User: My target is a MutT/nudix family protein with this sequence: MGYVEDLRTLVGNQPFLLVRPSVAILNEKGQILLVKYQDQTWGIPGGLMELGETVEECIRREVKEEINIEIGSVQLFGVYSGEKLYTKLKNGHEYYNIIIGYLCTEYNGQLKPDGNEVIEAEFFDLNKIPEKTDPYIKQKLEQLGPKLQFILRASQ

I'm starting from this 66-residue minibinder: MASAFLRALREGFRNGRFTFPARLFLALIALNNVADGEEDFSDEELEELIEAMEEALEEERRRRQQ

Backbone model:
């Protein structure tokens, strides 16, 4: 399967848009599930949308493929786009991500990274995420995490 | 979109759909989205978000005291 690869072949090195449905999976303690990729960076589960699937179908497929988890209902929390989502890969390919973020708290199955694309999966406190996390994800979680963790502690 | 989101946020906690951490996550990320220019809530919608947060906090405080 190679929609993105096929598109890159047609357009060469010109930048284009990529749609990345993504899911923040929270456990009952309010920790977020992160996945570690082969390049040793952490991110949230999700991936590139394929032709013909809905955003939610993409999320379910990617989560199952990456970490062997079935998820329940999801709640849209934001759509992120623009200049801050520009990426240039080492091979010179450029793209702008459109991230469609969903929250999920219902999941079943044993976390089992696929060993190919994803090598680890772990829950983290939102204020203690790994240093080597995707820069955009890290920025968003650093805005949110300290406030959430403070309120959780104060409410307990 | 904001009205449907805010309704889901408020109803989800009462029906057990969202835990307290999840409601907090949704409320806080919505506020950050407004501050970052990713969302453009009206003054009324911002007030609804604040009320949803206050309600969630009050309900959790009562739950802890039971």
């Amino acid at each position: 399967m190679g929609y993105v690869e096929d598109l890159r072949t047609l357009v060469g090195n010109q930048p284009f848009l990529l749609v990345r449905p993504s899911v923040a999976i929270l456990n009952e303690k309010g920790q977020i599930l992160l996945v570690k990729y082969q390049d040793q960076t952490w991110g949230i589960p999700g991936g590139l949308m394929e032709l013909g699937e809905t955003v939610e179908e993409c999320i379910r497929r990617e989560v199952k493929e990456e970490i062997n988890i079935e998820i329940g209902s999801v709640q849209l929390f934001g759509v992120y786009s623009g200049e801050k989502l520009y990426t240039k890969l080492k091979n010179g390919h450029e793209y702008y991500n459109i991230i469609i973020g969903y929250l999920c708290t219902e999941y079943n199955g044993q976390l089992k990274p696929d060993g190919n694309e994803v090598i680890e999966a772990e829950f983290f406190d939102l204020n203690k995420i790994p240093e080597k996390t995707d820069p955009y994800i890290k920025q968003k979680l650093e805005q949110l995490g300290p406030k959430l963790q403070f309120i959780l502690r104060a409410s307990q | 979109m904001a009205s449907a989101f805010l309704r889901a946020l408020r109803e989800g906690f009462r029906n057990g759909r969202f835990t307290f951490p999840a409601r907090l996550f949704l409320a806080l990320i919505a506020l950050n989205n407004v501050a970052d220019g990713e969302e453009d809530f009206s003054d009324e919608e911002l007030e609804e978000l604040i009320e949803a947060m206050e309600e969630a906090l009050e309900e959790e405080r009562r739950r802890r005291q039971q």

What is the site like?

Reply: It is a hydrophobic patch where target strands carrying Leu26, Phe77 and Leu103 meet a helix carrying Leu144, Leu148 and Leu152. Polar residues, including Gln75, Tyr80, Lys84 and Lys140, border it. The binder lays its second helix across this patch. Every structure here, and every gain, loss or tie in binding, is a computed estimate rather than a measurement.

User: For the first step, would Ala8→Ser + Gly12→Ala + Phe18→Tyr + Glu38→Asp in the binder hurt how it sticks?

Reply: No, it should help, actually. In the first helix, Ser8 hydrogen-bonds to target Gln75, which alanine only grazed, and Ala12 adds packing there. Loop residue 18 shifts from Gln75 to target Leu103 and Thr105. In the next loop, Asp38 keeps its contacts with target Tyr80 and Lys84 and adds a salt bridge to Lys140. No mutation can be credited individually, and all enter the parent sequence, the best design so far.

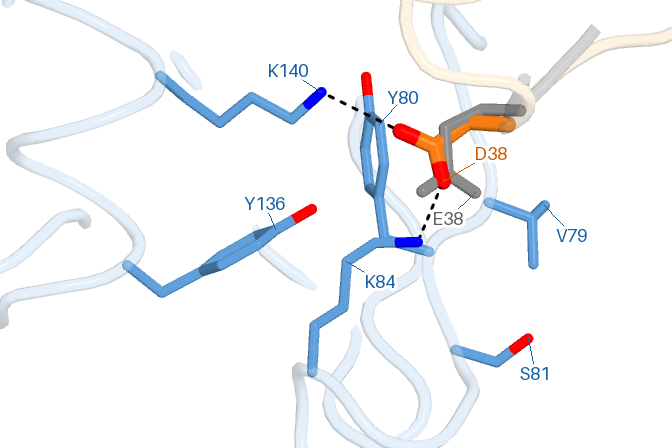
Glu38→Asp near target Tyr80, Lys84 and Lys140, with the old side chain gray, the new one orange and target residues blue. The close-ups each come from a single predicted structure, whose polar contacts are dashed; a bond that most other predictions lack is treated as absent in the text.

User: Could Ile29→Met weaken the interaction?

Reply: Unlikely; it should stay similar. From the second helix, methionine packs against target Phe77 and Leu144 as isoleucine does, so this spot seems to accept either greasy chain. The parent sequence keeps Ile29.

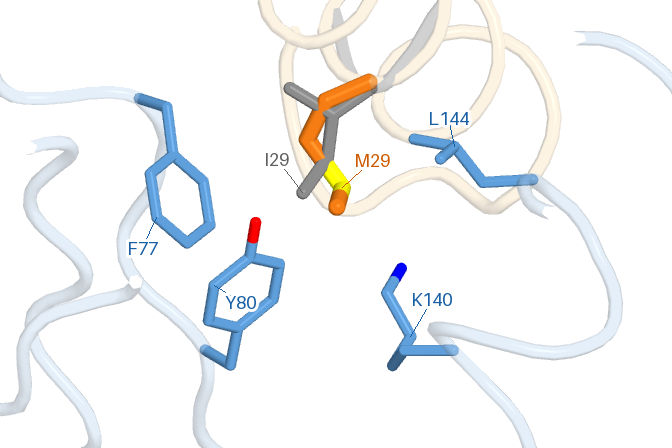
Ile29→Met beside target Phe77 and Leu144.

User: If Ser8→Asn + Tyr18→Arg + Asp38→Glu + Arg64→Glu were the only difference from the parent sequence, would binding remain the same?

Reply: No, it is predicted to fall sharply, and the binder can't be placed reliably. At stake are Ser8's bond to target Gln75, Tyr18's packing on Leu103, Asp38's salt bridges, and the bond from third-helix Arg64 to the target's Ser155 backbone. Putting a charge beside Leu103 or reversing one at position 64 might be costly, but the cause is unresolved.

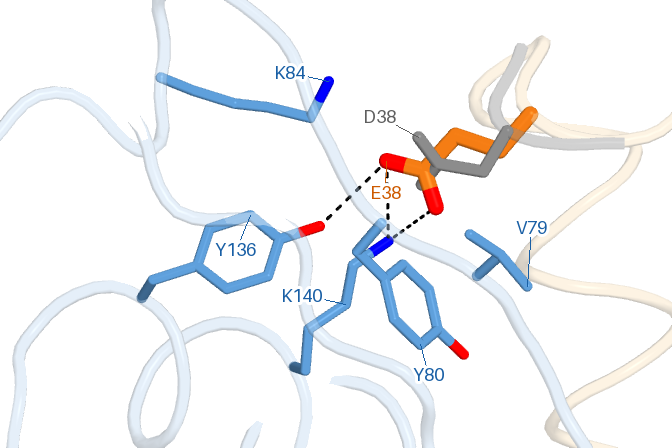
Asp38→Glu near target Tyr80, Lys84 and Lys140.

User: Does Asn15→Gly + Tyr18→Phe + Ala35→Glu + Asp38→Glu render the binder less effective?

Reply: Yes, it is predicted to be less effective. Glu38 pairs with target Lys84 but loses Lys140, as in the starting design, suggesting that the shorter aspartate fits better. Binder Asp36 also loses its bond to target Gln143. Phe18 keeps tyrosine's contacts and adds target Gln75. Helical positions 15 and 35 make no lasting contact, though glycine could loosen the first helix.

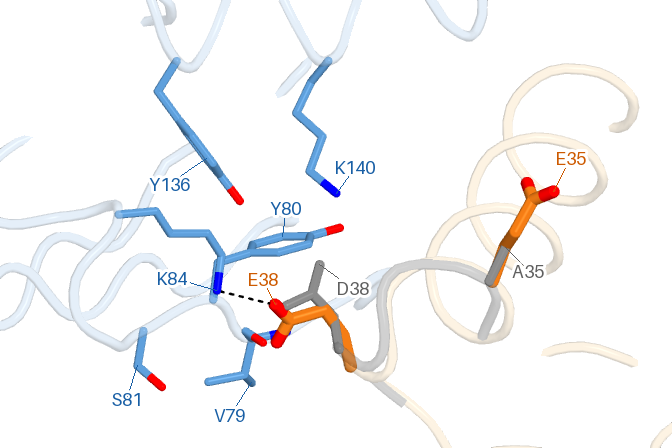
Asp38→Glu and Ala35→Glu near target Tyr80, Lys84 and Lys140.

User: Tell me whether Ile29→Leu leaves binding better or worse than the parent sequence.

Reply: Worse, by prediction. Leucine still meets target Phe77 and Leu144, but binder Tyr18, Pro21 and Asp36 lose contact with target Leu103, Gly30 and Gln143, respectively. Since methionine is tolerated, leucine's particular branching may nudge the helix out of place.

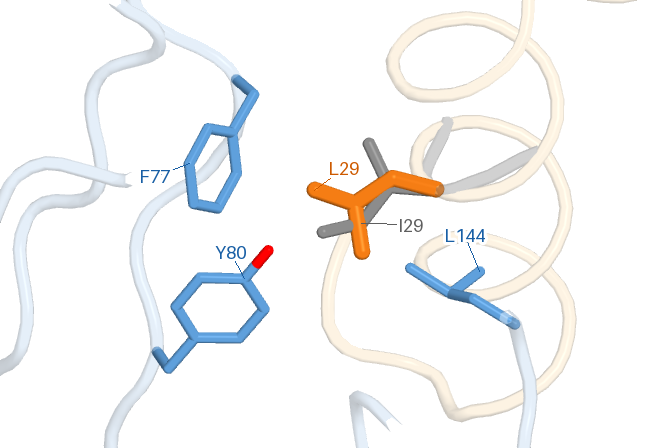
Ile29→Leu beside target Phe77 and Leu144.

User: Does Leu28→Ile + Asn33→Val + Asp38→Met make this a better binder?

Reply: No, a much worse one in the predictions, with no dependable docking. Valine cannot reproduce the hydrogen bonds from second-helix Asn33 to target Tyr80 and the Phe77 backbone, and methionine cannot form Asp38's salt bridges. Those losses seem likelier causes than reshaping Leu28, which rests on target Lys147 and Leu148.

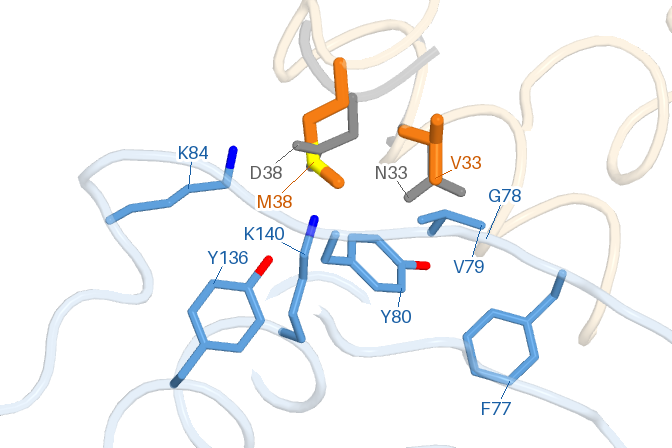
Asp38→Met and Asn33→Val, overlaid on the parent's pose, near target Phe77, Tyr80, Lys84 and Lys140.

User: Would Phe5→Leu + Ser8→Gly + Leu24→Val + Leu28→Met hurt how the binder sticks?

Reply: Yes, it's predicted to hurt. In the first helix, Leu5 still covers target Leu76 and Phe77, but Gly8 gives up the bond to Gln75. In the second, the shorter Val24 no longer reaches target Leu152, while Met28 trades Leu148 for Ile151. Thinner packing and the missing bond could both contribute.

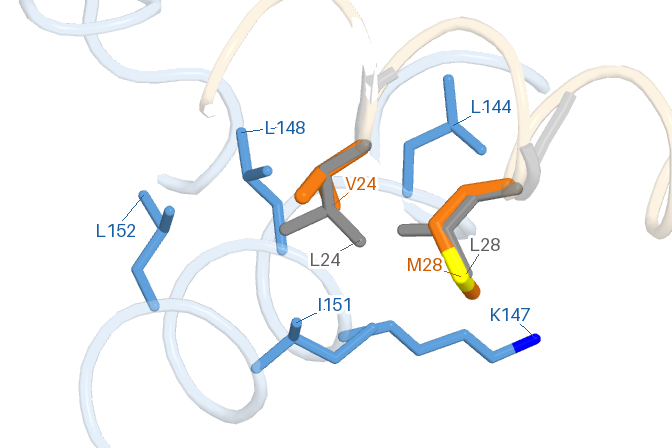
Leu24→Val and Leu28→Met against target Lys147, Leu148, Ile151 and Leu152.

User: Could Asn32→Ile weaken the interaction?

Reply: Unlikely; it should strengthen it. This second-helix asparagine only brushes target Gln143, Leu144 and Lys147, whereas isoleucine settles against Gln143 and Leu144. Nearby, binder Ile29 and Asn33 gain contacts with target Lys140, and Asp36 bonds to Gln139. A nonpolar side chain probably extends the hydrophobic patch and seats the helix better. Ile32 joins the parent sequence.

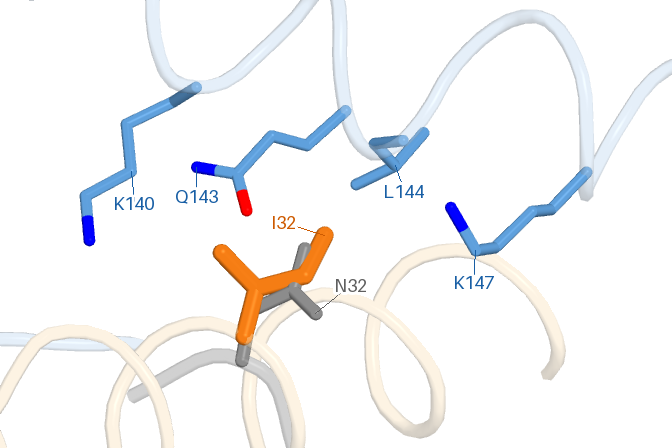
Asn32→Ile beside target Gln143, Leu144 and Lys147.

User: If Phe5→His + Thr19→Asn + Ile50→Lys were the only difference, would binding remain the same?

Reply: Yes, it is expected to stay about the same. His5 preserves ring packing on target Leu76 and Phe77 and adds a hydrogen bond to the Leu76 backbone. Loop residue Asn19 comes within grazing distance of target Asn27 and Glu28, and third-helix position 50 stays off the interface. The parent sequence is unchanged.

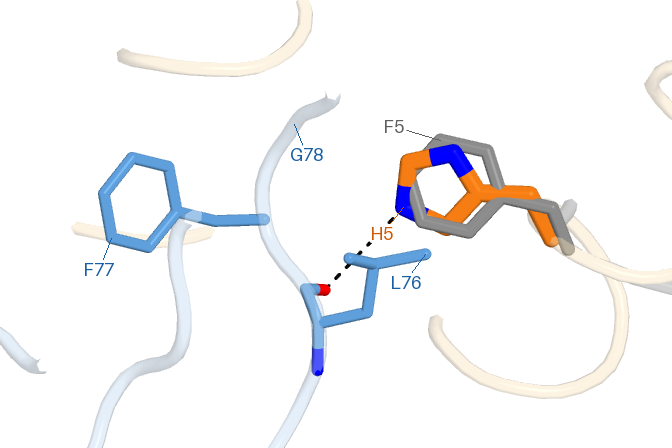
Phe5→His beside target Leu76 and Phe77.

User: Does Ala22→Leu + Asp36→Pro + Asp38→Ala + Arg64→Ala render the binder less effective?

Reply: Yes, far less by prediction, and its position becomes uncertain. The acids that pair with target Lys84 and Lys140 are gone, along with Arg64's bond to the Ser155 backbone. Proline may also distort the second helix, while Leu22 adds bulk where alanine skims target Leu26, Leu103 and Thr105. These effects can't be separated.

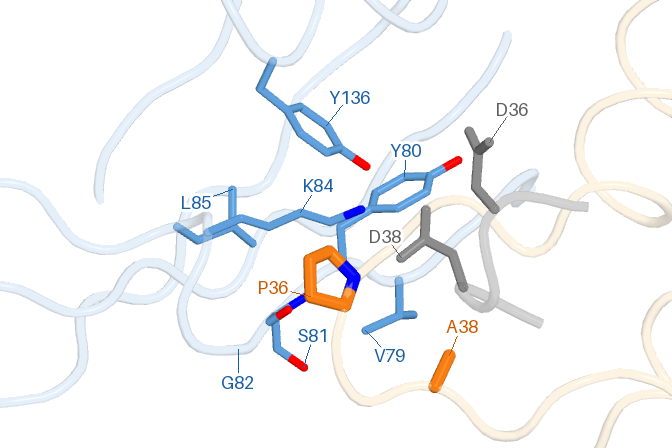
Asp36→Pro and Asp38→Ala, overlaid on the parent's pose, near target Tyr80 and Lys84.

User: Tell me whether Ala12→Gly + Pro21→Gly + Asp38→Ser + Arg64→Lys leaves binding better or worse.

Reply: Much worse, as modelled, with no trustworthy arrangement. The glycines remove the side chains with which Ala12 meets target Gln75 and second-helix Pro21 meets Lys29, Gly30 and Leu152, and they may make both helices floppier. Ser38 lacks the charge for the target lysines. Lys64 keeps arginine's charge, though perhaps not its bond to target Ser155.

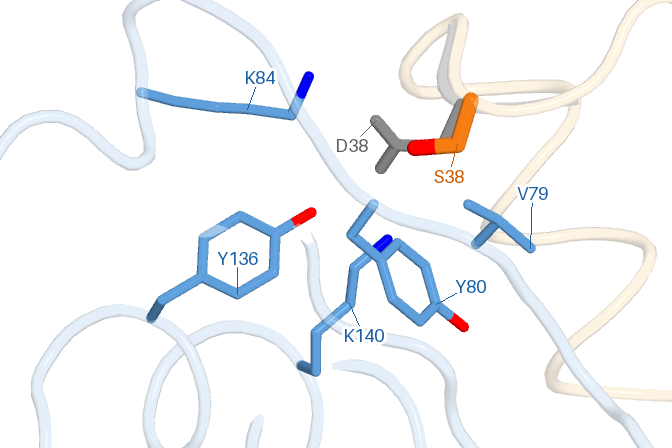
Asp38→Ser near target Tyr80, Lys84 and Lys140.

User: Does Thr19→Asn + Ile29→Met + Leu57→Ile make this a better binder?

Reply: Yes, it is predicted to. Third-helix Ile57 reaches target Ile151, where leucine has no lasting contact, and binder Phe20 regains target Ser155. Met29 retains packing on target Phe77, Lys140 and Leu144, while Asn19 merely brushes Asn27 and Glu28. Met29 and Asn19 each appear in earlier neutral steps, so Ile57 is a plausible contributor, but it isn't tested alone. All three enter the parent sequence.

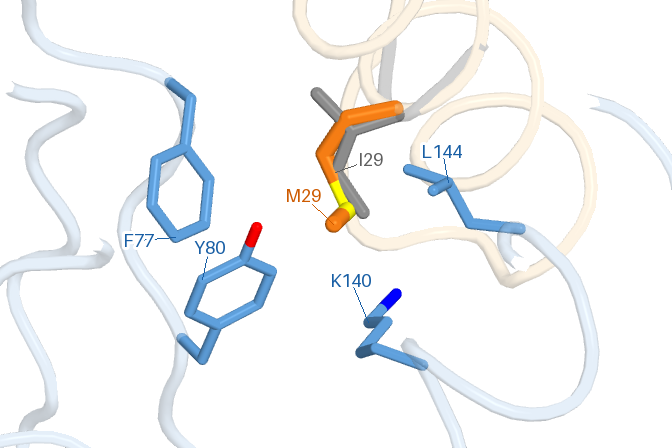
Ile29→Met beside target Phe77, Lys140 and Leu144.

User: Would Arg17→Gln + Phe25→Tyr + Asp38→Gln hurt how the binder sticks?

Reply: Yes, it's predicted to hurt badly, leaving no convincing complex. Phe25, in the second helix, sits among target Ala24, Leu26, Phe77, Leu103 and Leu144, where a tyrosine hydroxyl would probably be buried without a partner. Gln38 also forfeits the salt bridges. Loop residue Arg17 only skims the target, making it a less likely cause.

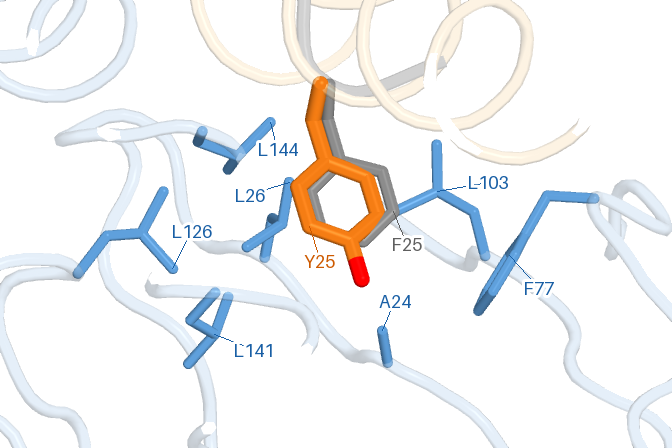
Phe25→Tyr among target Ala24, Leu26, Phe77, Leu103 and Leu144.

User: Could Leu9→Tyr + Pro21→Glu + Leu26→Tyr + Asn33→Glu weaken the interaction?

Reply: Yes, it likely weakens it greatly, and the binding mode is unresolved. Glu21 puts a charge by target Leu152, and Glu33 lacks the amide donor suited to the target's Phe77 backbone. The tyrosines may crowd target Gln75, which first-helix Leu9 grazes and the binder's second-helix Leu26 rests against.

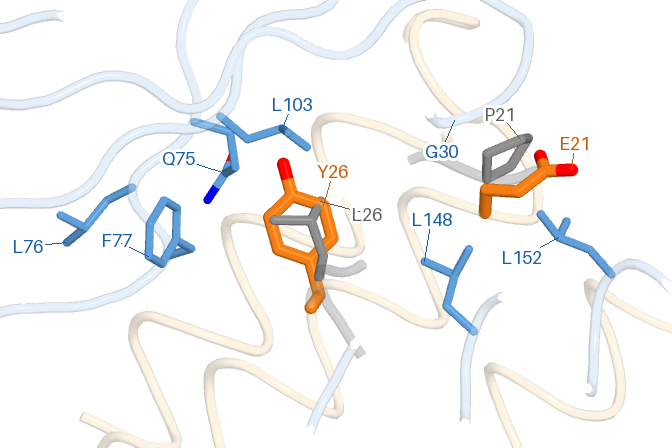
Pro21→Glu and Leu26→Tyr, overlaid on the parent's pose, near target Gly30, Gln75, Leu103 and Leu152.

User: If Leu9→Ala + Phe20→Tyr + Pro21→Leu + Asn33→Ile were the only difference, would binding remain the same?

Reply: No, it should drop steeply, and no pose is credible. Ile33 cannot hydrogen-bond to target Phe77, Tyr80 or Lys140. Leu21 may be too bulky beside target Gly30, and Tyr20 adds a hydroxyl to the second-helix ring lying on Leu152 and Ser155. Ala9 trims a marginal contact. No single cause is established.

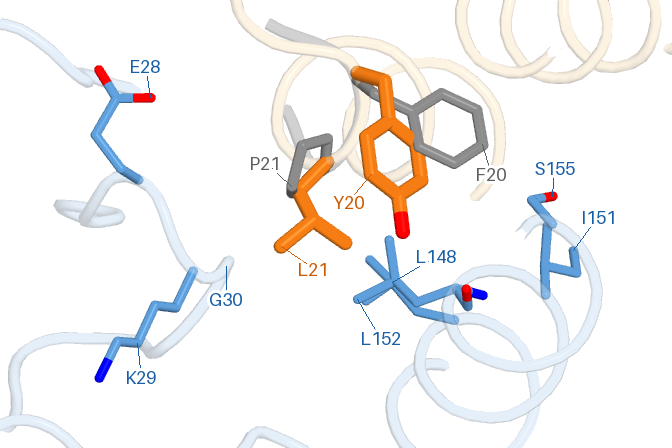
Pro21→Leu and Phe20→Tyr, overlaid on the parent's pose, near target Gly30, Leu152 and Ser155.

User: Does Phe5→His + Asn19→Ser + Glu39→Phe + Ser42→Thr render the binder less effective?

Reply: Yes, less effective by prediction. His5 packs on target Leu76 and Phe77, this time without the backbone bond, and Ser19 loses a faint touch with Asn27 and Glu28. Loop positions 39 and 42 stay clear of the target, while binder Arg17 gains a bond to target Ser73. These contacts don't really explain the decline.

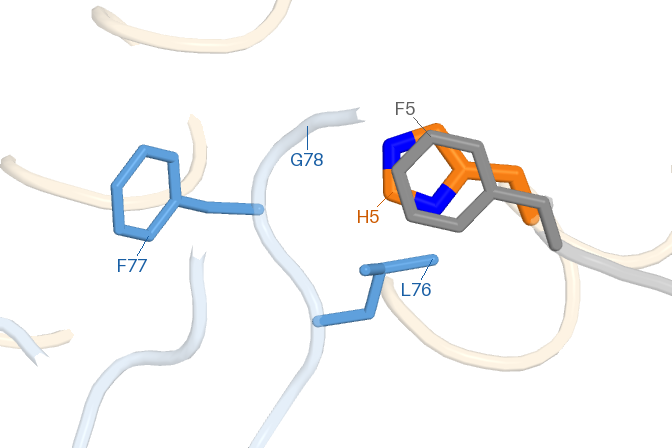
Phe5→His next to target Leu76 and Phe77.

User: Tell me whether Phe20→Asp + Pro21→Arg + Leu26→His + Met29→Tyr leaves binding better or worse.

Reply: Far worse is the prediction, with no reliable fit. Charges replace the binder residues covering target Leu152, polar histidine replaces the leucine on target Leu103, and a bulky ring replaces the methionine between target Phe77 and Leu144. Together they probably spoil the second helix's hydrophobic face.

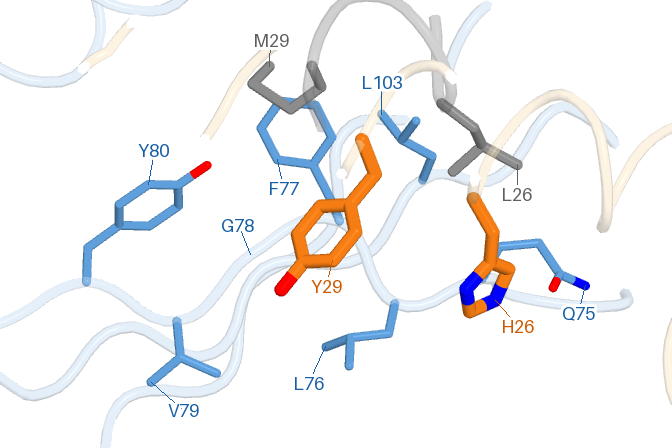
Met29→Tyr and Leu26→His near target Gln75, Phe77 and Leu103.

User: Does Glu11→Arg make this a better binder?

Reply: No, it should be no different. Neither side chain at this first-helix position holds a contact with the target, which probably explains why reversing the charge is tolerated. The parent sequence keeps Glu11.

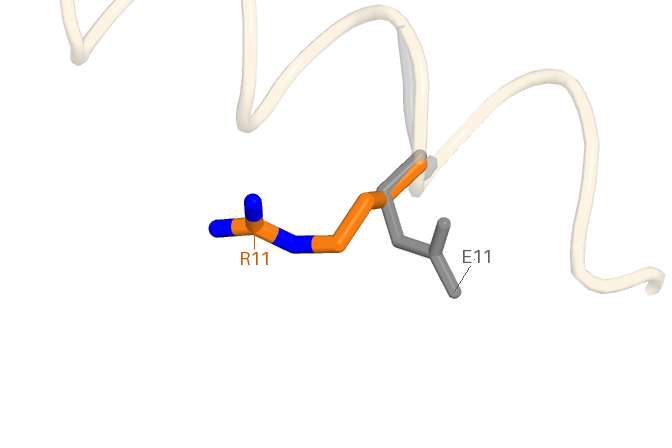
Glu11→Arg, with no target residue close enough to show.

User: Would Phe20→Arg + Pro21→Glu + Asp36→Asn + Met53→Ile hurt how the binder sticks?

Reply: Yes, it's predicted to hurt a great deal. Arg20 only grazes target Leu152 and Ser155, and Glu21 keeps Leu152 but loses Gly30. Neutral Asn36 gives up the salt bridge to target Lys140 and the bonds to Gln139 and Gln143. Third-helix position 53 stays out of contact. The second helix seems to loosen at both ends.

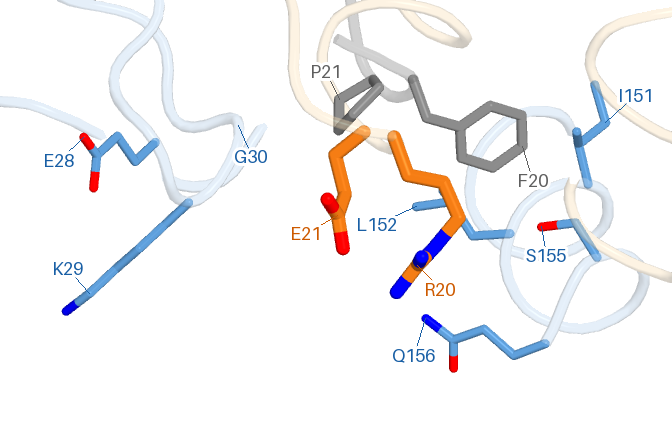
Pro21→Glu and Phe20→Arg near target Gly30, Leu152 and Ser155.

User: Which design comes out best overall?

Reply: The one carrying Ala8→Ser + Gly12→Ala + Phe18→Tyr + Thr19→Asn + Ile29→Met + Asn32→Ile + Glu38→Asp + Leu57→Ile. It is predicted to bind far better than the start, with a confidently modelled interface.

Its sequence is: MASAFLRSLREAFRNGRYNFPARLFLALMALINVADGDEDFSDEELEELIEAMEEAIEEERRRRQQ

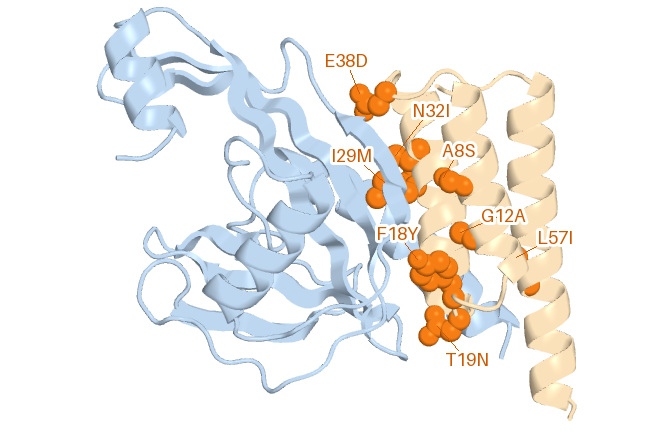
The final complex, with the target pale blue, the binder pale orange and side chains that differ from the start as orange spheres.

User: So what does this target want from a binder?

Reply: The predictions favor a helix with a well-fitted nonpolar face. Binder Phe25 fills the central pocket, Phe20, Pro21, Leu24 and Leu28 follow the target helix, and Leu26 covers target Leu103. Position 29 suits methionine or isoleucine over leucine. Isoleucine at 32, against target Leu144, is the only gain traced to a single mutation.

At the polar edge, they favor binder Asn33 for target Tyr80 and the Phe77 backbone, and aspartates at 36 and 38 for target Lys140 and Lys84. Binder Ser8, Ala12 and Tyr18 add contacts around target Gln75 and Leu103, while Ile57 and Arg64 support the far end of the target helix.

They disfavor charges at binder positions 20 and 21, polar or bulkier rings in the central patch, replacing Asn33, and neutralizing the aspartates. Those warnings come from combined mutations, so the blame on any one position remains an inference.